# Designing a nanobody against a bacterial cupin domain protein

The target is a bacterial cupin domain protein: MKNKSLRQTSFCEIGSSKKICRKDSNRCALYRYKGDMTWQGIADEPYKTAADGWSNIVRRVLIGGRGESAKFHVRYFEIAPGGTSSLERHRHEHVVICVKGEGVVRTGRTRRKMRYMDTLYISPDTVHQLRNPNDVPFGFLCIVNARRDKPKVLA

The starting nanobody, numbered sequentially along its chain: QVKLEESGGGLVQAGGSLRLSCAASGRTDILSPMGWFRQTPGKERELVAAISRRTSYTHYADSVKGRFTISRDNAKSTVYLQMNSLKPEDTAVYYCAARGKASLKNYWGPGTQVTVSS

Predicted complex (target, then binder):
Amino acid sequence: MKNKSLRQTSFCEIGSSKKICRKDSNRCALYRYKGDMTWQGIADEPYKTAADGWSNIVRRVLIGGRGESAKFHVRYFEIAPGGTSSLERHRHEHVVICVKGEGVVRTGRTRRKMRYMDTLYISPDTVHQLRNPNDVPFGFLCIVNARRDKPKVLA
Amino acid sequence: QVKLEESGGGLVQAGGSLRLSCAASGRTDILSPMGWFRQTPGKERELVAAISRRTSYTHYADSVKGRFTISRDNAKSTVYLQMNSLKPEDTAVYYCAARGKASLKNYWGPGTQVTVSS
Repeated sequence: MKNKSLRQTSFCEIGSSKKICRKDSNRCALYRYKGDMTWQGIADEPYKTAADGWSNIVRRVLIGGRGESAKFHVRYFEIAPGGTSSLERHRHEHVVICVKGEGVVRTGRTRRKMRYMDTLYISPDTVHQLRNPNDVPFGFLCIVNARRDKPKVLA
Repeated sequence: QVKLEESGGGLVQAGGSLRLSCAASGRTDILSPMGWFRQTPGKERELVAAISRRTSYTHYADSVKGRFTISRDNAKSTVYLQMNSLKPEDTAVYYCAARGKASLKNYWGPGTQVTVSS
């Protein structure tokens, strides 16, 4: 029988004045929800679409790039009214969960509305695009492989 | 057929104000959002402000927040851009733009010059 001990994983609540959460560490972390699809300690990152000009898609990385050993990243994306993501395909997968407004997803040649809490799996190499034809922002969580190929942008 | 026509451009001193108008005609019920882009020579058009047809949702470029205000009169199918505290960096051709909801096509006006002098 080996010396297995249960080590209590250190826990970091982001934004606590009494505890500094080191970037690039693999520990439990809590990001408090602050409303309006923002979280304490999570920055907006601009994510431009290629051609339409109307969407400054905002990306907020909840899990990923901070030393986590997870095999996935969790990001929030928000598409402004009239905006579109790139039409693209890649080997890595998506899980997409609508959490604000609603929008339209294209997979292959098929288009479907995504409403609040609708959950979509996008399989490897499926051509896909998300768009917001509505008059309010369309926000979704996106879970992807941590190690992933570069997308092929088709439009 | 959709047509957009801008008015209100011109020359203004730094610190001054200007109000652009964009009248839309034709099938305007299919347009959302509407807004303003601007372009300086050698650069790509950039979104300045956008407003949705059926909600009060607005968006502004960081460079104009607090200085510019977009508004809409749906009865007149007209969008306005109130530009206050103008800077020489605001000098550009300003284009009214509209997005077709179903088609996802962009519709453009011919553009109006705004020049802000020191």

All structures and outcomes here are computed predictions, untested by experiment.

## 1. P33->I

The binder's P33, in CDR1, rests against target W54 and P81. Does P33->I make the binder less effective?

Result: Yes, it is predicted to be far less effective. No reliable binding position emerges. Proline's compact ring may fit where a branched side chain cannot.

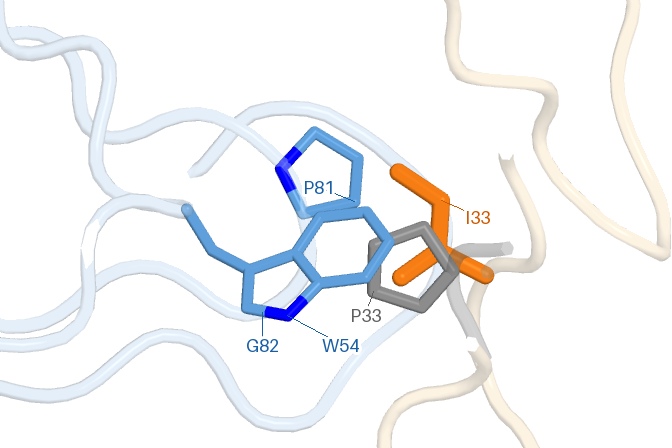
P33->I near target W54, P81 and G82, with the old side chain gray, the new one orange and target residues blue. In every panel, a dashed line is a polar contact in that particular model; the text goes by what most predictions agree on, which may be fewer bonds.

## 2. P33->F and M34->F

Next to the binder's P33, M34 only grazes target W54. With P33->F and M34->F, is binding tighter, looser or the same?

Result: Much looser, by prediction, with no dependable placement. Crowding at position 33 would fit both variants so far, although M34->F could contribute.

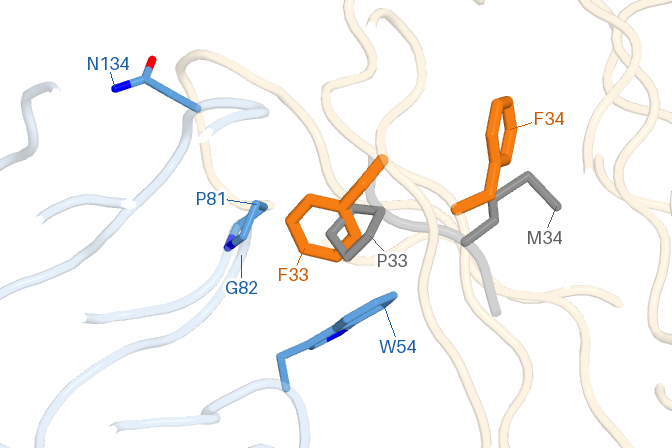
P33->F and M34->F beside target W54, P81, G82 and N134.

## 3. Y57->L

In CDR2, the binder's Y57 lies against target P81 and P137. Does binding survive Y57->L intact?

Result: No, predicted binding weakens sharply and the binder's position becomes uncertain. Aromatic faces stack well on proline rings, and leucine probably cannot replace that flat surface.

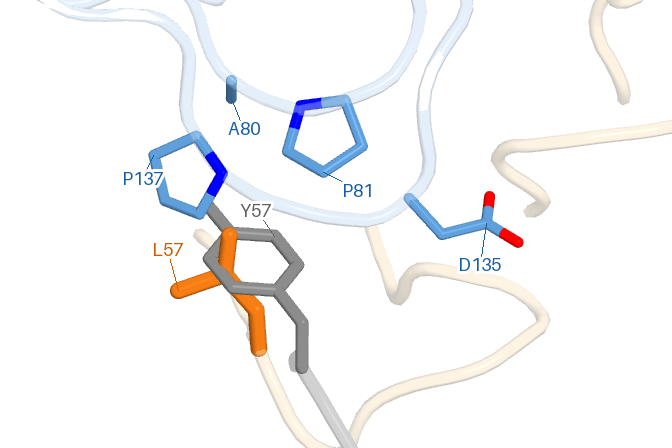
Y57->L with target A80, P81, D135 and P137.

## 4. R99->Y

The binder's R99, in CDR3, forms a salt bridge with target D52, leans on W54 and hydrogen-bonds to the G82 backbone. Does R99->Y make the binder less effective?

Result: Yes, far less in the prediction, which finds no convincing arrangement. Tyrosine could lie against a tryptophan, but lacks the charge to pair with target D52.

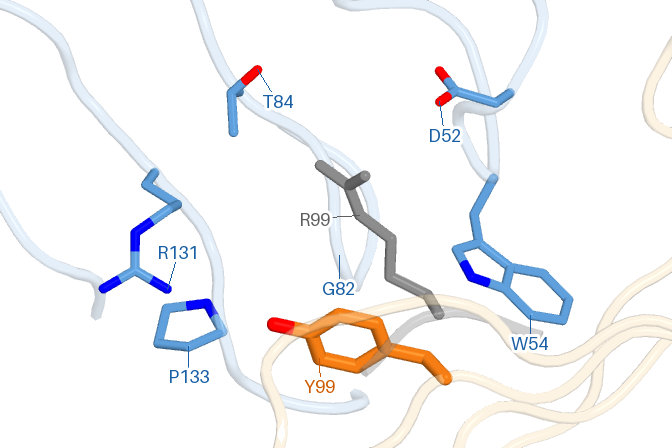
R99->Y among target D52, W54, G82, T84, R131 and P133.

## 5. G35->P and R99->E

The binder's G35, in CDR1, brushes target W54, while R99 pairs with target D52. What is the verdict on G35->P with R99->E?

Result: Predicted binding is much looser, without a settled position. Glutamate may repel target D52, and proline may strain the binder's backbone. This variant cannot separate those effects.

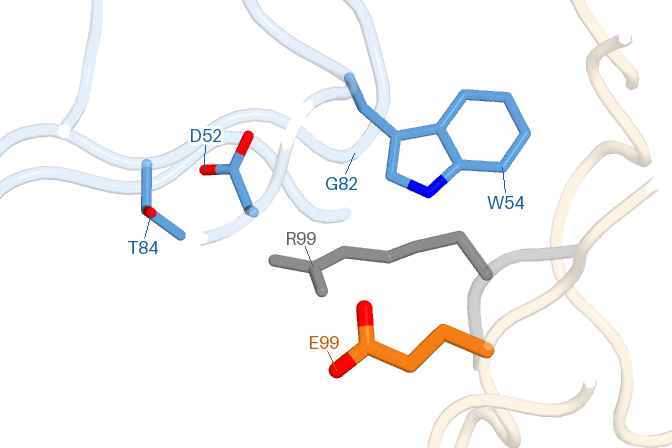
R99->E overlaid on the earlier complex, near target D52, W54, G82 and T84.

## 6. A98->F and R99->H

In CDR3, the binder's A98 makes only glancing contact with target W54, which R99 leans on. Does binding withstand A98->F and R99->H?

Result: No, it is expected to weaken greatly, and no credible complex forms. Histidine is shorter than arginine and mostly neutral, so it probably misses target D52. Phenylalanine's bulk may also hurt.

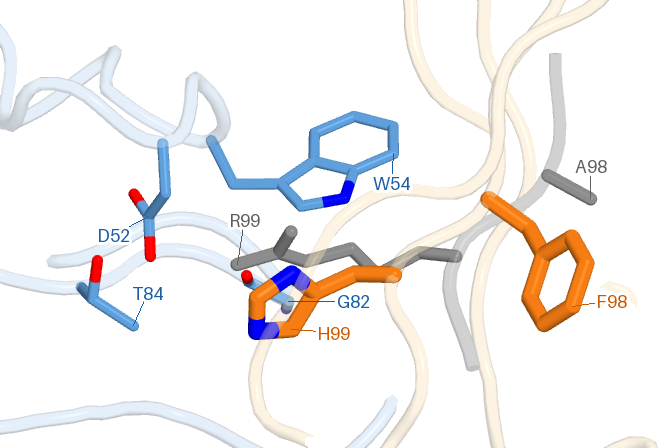
A98->F and R99->H near target D52, W54, G82 and T84.

## 7. R99->L

R99->L puts a pure hydrocarbon where the binder meets target D52, W54 and G82. Is the binder less effective?

Result: Yes, far less by prediction, with its placement unresolved. Together with R99->Y, this suggests that covering target W54 is not enough without arginine's charged, hydrogen-bonding tip.

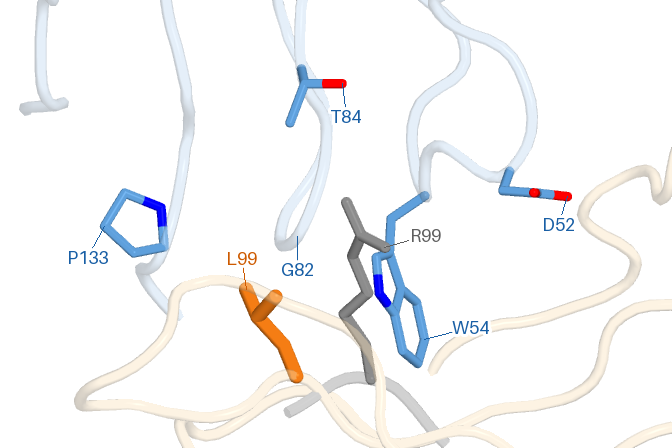
R99->L with target D52, W54, G82, T84 and P133.

## 8. Y57->W

Y57->W enlarges the binder's ring against target P81 and P137. Is binding tighter, looser or the same?

Result: Tighter, in the prediction, and this variant becomes the running best. W57 keeps both prolines and also reaches target A80, so its broader face probably covers this nonpolar patch better. Nearby, the binder's R54 gains a salt bridge with target D135, while its S52 loses a hydrogen bond to the D135 backbone.

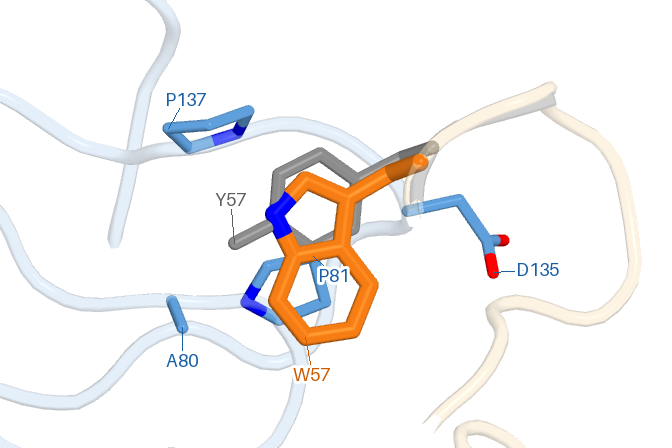
Y57->W beside target A80, P81, D135 and P137.

## 9. W57->F and N106->D

The binder's W57 covers target A80, P81 and P137. Its N106, in CDR3, hydrogen-bonds to target W54 and the D52 backbone. Does binding survive W57->F and N106->D intact?

Result: No, modelled binding falls far below the running best. The binder shifts, bringing F57 against target I20 and K23, and D106 against target F11, with a hydrogen bond to its backbone. The smaller ring, a negative charge near target D52, or both could disfavor the original site.

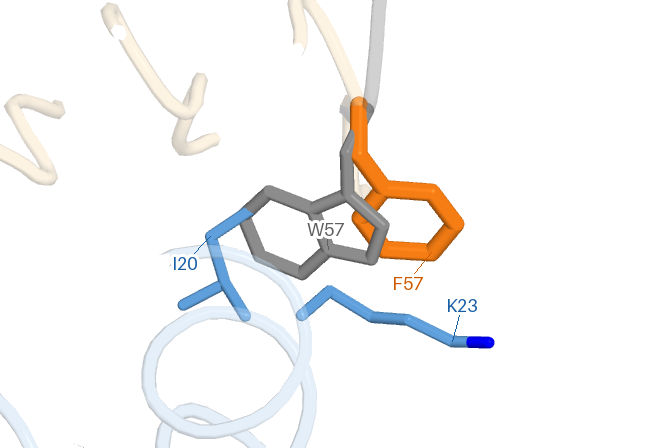
W57->F with target I20 and K23, the earlier binder superimposed on the variant.

## 10. S32->F

The binder's S32, in CDR1, hydrogen-bonds to target D135. Does S32->F make the binder less effective?

Result: Yes, it is predicted to be much less effective. F32 touches target P133, N134 and D135, but the hydrogen bond disappears, as do the binder's R54 contact and K101 salt bridge with D135. The extra nonpolar contact apparently cannot pay for depriving this aspartate of polar partners.

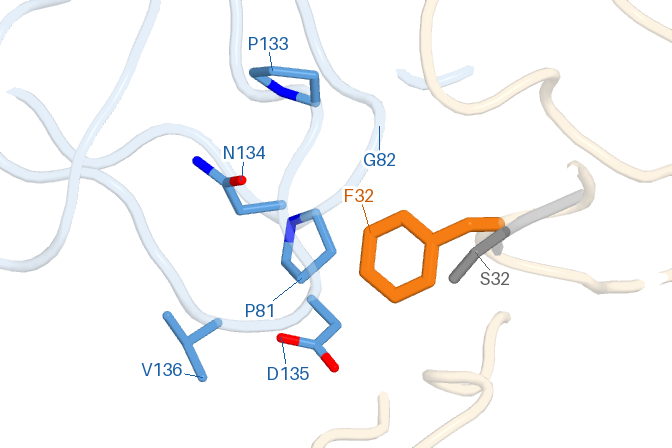
S32->F among target P81, G82 and P133 through V136.

## 11. S52->K

The binder's S52, in CDR2, sits against target D135. Is binding with S52->K tighter, looser or the same?

Result: Much looser, by prediction, with no trustworthy placement. A positive charge looks attractive beside an aspartate, but lysine is probably too long for this space.

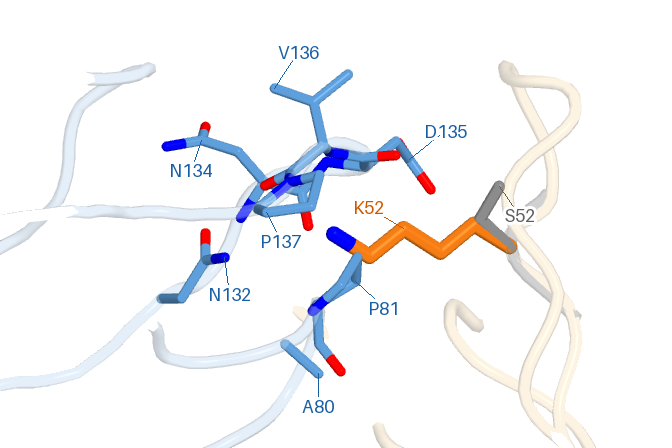
S52->K overlaid on the earlier complex, near target A80, P81 and D135.

## 12. S103->T and L104->F

In CDR3, the binder's S103 has no consistent target contact, while L104 touches target T84 and R131. Does binding survive S103->T and L104->F intact?

Result: Yes, and predicted binding improves. Both substitutions join W57 in the running best. F104 keeps leucine's partners and adds target G82, N132 and P133, while T103 just skims R131. The ring's wider coverage is a plausible explanation, though neither substitution is tested alone. The binder's R54 loses its salt bridge with target D135, suggesting that pairing is dispensable.

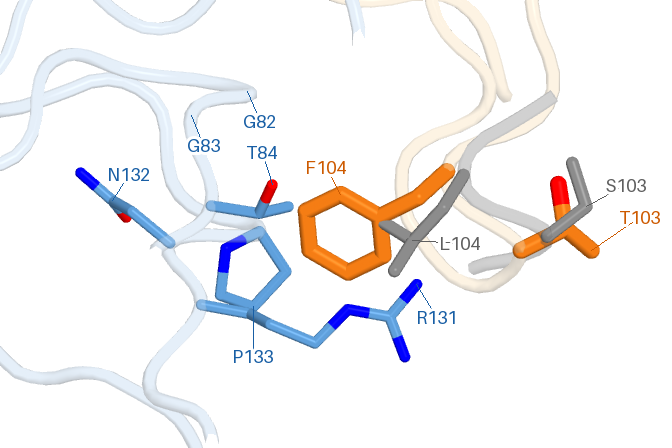
S103->T and L104->F near target G82, G83, T84, R131, N132 and P133.

## 13. S52->Y and T103->I

The binder's S52 abuts target D135, and its T103 skims target R131. Do S52->Y and T103->I make the binder less effective?

Result: Yes, far less in the prediction, which cannot place it reliably. As with lysine, crowding at position 52 is plausible, but T103->I may share the blame.

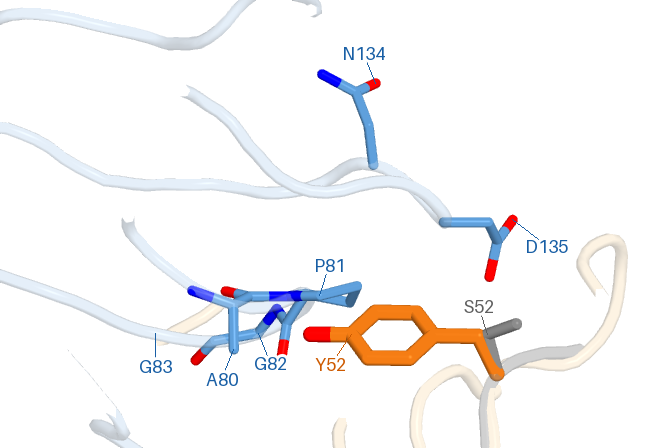
S52->Y overlaid on the earlier complex, near target P81, G82, N134 and D135.

## 14. M34->T and R54->L

The binder's M34 grazes target W54, and its R54, in CDR2, rests against target D135. What is the verdict on M34->T with R54->L?

Result: Predicted binding is about the same, and neither substitution is kept. T34 still grazes target W54. L54 touches target D135 and hydrogen-bonds to it through the binder's backbone, which suggests that position 54 needs no charge.

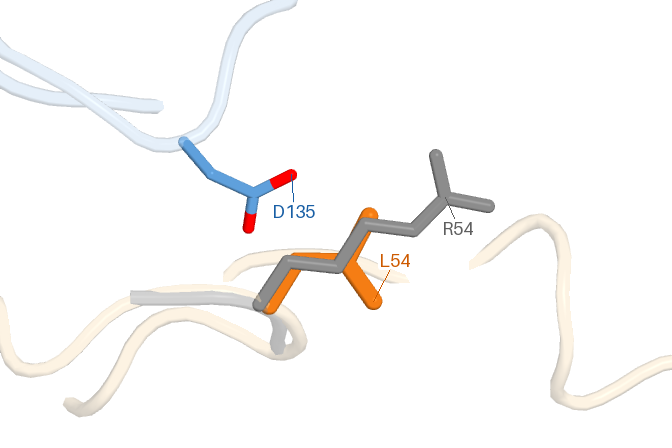
R54->L beside target D135.

## 15. T55->S

The binder's T55, in CDR2, hydrogen-bonds to the target's D135 backbone and nestles against D135 and V136. Does binding survive T55->S intact?

Result: No, predicted binding weakens. S55 hardly reaches target D135, so threonine's methyl group probably helps seat the hydroxyl. The binder's S52 gains hydrogen bonds to D135, but its K101 loses the salt bridge there, and its framework L47 leaves target W54.

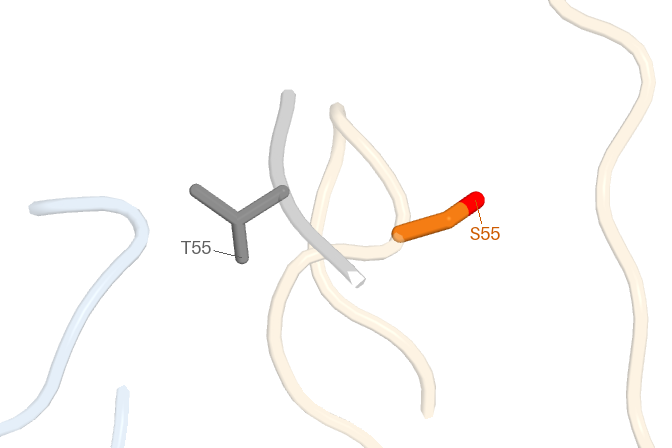
T55->S, with the earlier binder superimposed on the variant.

## 16. W57->N and K101->R

The binder's W57 covers target A80, P81 and P137, and its K101, in CDR3, forms a salt bridge with target D135. Do W57->N and K101->R make the binder less effective?

Result: Yes, it is expected to be far less effective. N57 only brushes target D135 and P137. R101 keeps the charge, yet hydrogen-bonds to the target's P133 backbone instead of pairing with D135. Either the uncovered patch or the missing salt bridge could explain the drop.

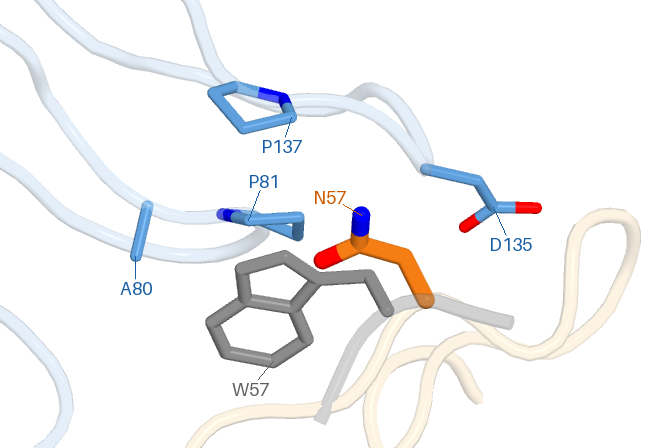
W57->N with target A80, P81, D135 and P137.

## 17. S32->R and W57->V

The binder's S32 hydrogen-bonds to target D135, near the prolines under its W57. With S32->R and W57->V, is binding tighter, looser or the same?

Result: Much looser, by prediction, with no clear binding position. Both substitutions may matter, since added bulk at 32 and a smaller aliphatic residue at 57 each fare poorly alone in earlier variants.

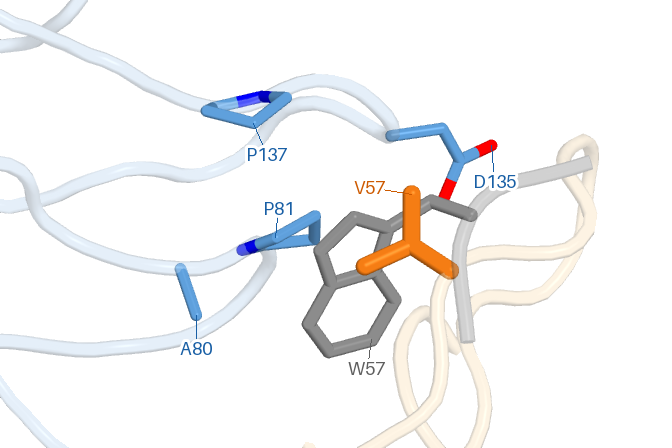
W57->V near target A80, P81, D135 and P137.

## 18. G35->K

The binder's G35 lightly contacts target W54. Does binding withstand G35->K?

Result: No, predicted binding weakens greatly. K35 lies against target W54 and hydrogen-bonds to the G53 backbone, but the binder's L47 and A50 lose contact with W54. Lysine seems to intrude on space that glycine leaves for the tryptophan.

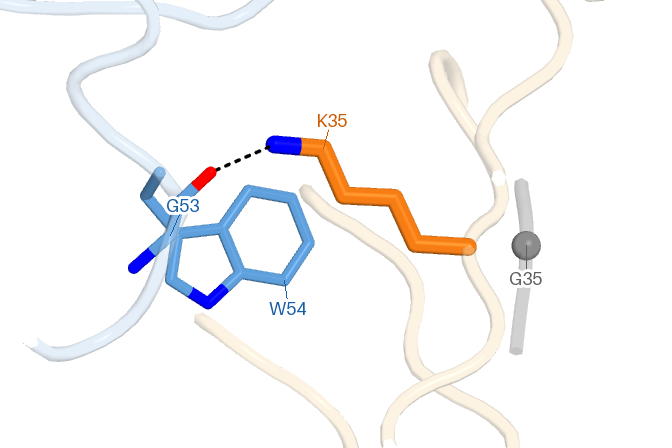
G35->K beside target G53 and W54.

## What this target wants from a binder

The best design overall carries Y57->W, S103->T and L104->F: QVKLEESGGGLVQAGGSLRLSCAASGRTDILSPMGWFRQTPGKERELVAAISRRTSWTHYADSVKGRFTISRDNAKSTVYLQMNSLKPEDTAVYYCAARGKATFKNYWGPGTQVTVSS

It is predicted to bind far better than the starting nanobody, with moderate confidence in the modelled interface.

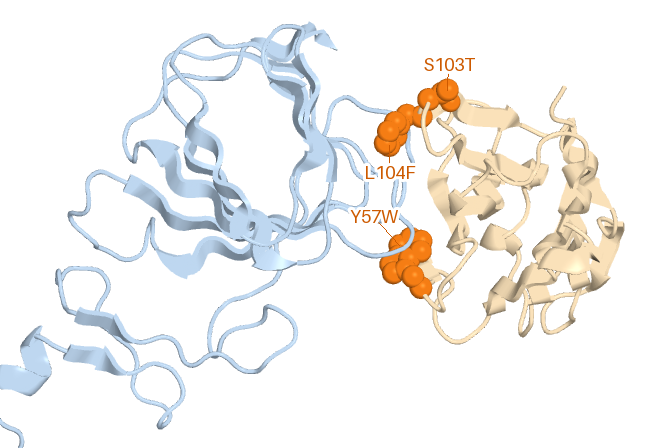
The final complex, target pale blue and binder pale orange, with side chains that differ from the start as orange spheres.

The predictions favor a snug pocket for target W54, lined by the binder's P33, F37, L47, A50, A97, R99 and N106. They favor keeping proline at 33, glycine at 35 and arginine at 99, where its charge meets target D52.

Around target D135, they favor small serines at binder positions 32 and 52, threonine at 55 and the K101 salt bridge. Positions 34 and 54 appear more forgiving.

Broad aromatic side chains are favored on the neighboring patches: tryptophan at 57 over target A80, P81 and P137, and phenylalanine at 104, tested only alongside T103, against the target's G82, T84 and R131 through P133.

The changes to avoid, by these predictions, are shrinking position 57, removing the positive charge at 99 and adding bulk at 32, 33, 35 or 52, even when it brings new contacts.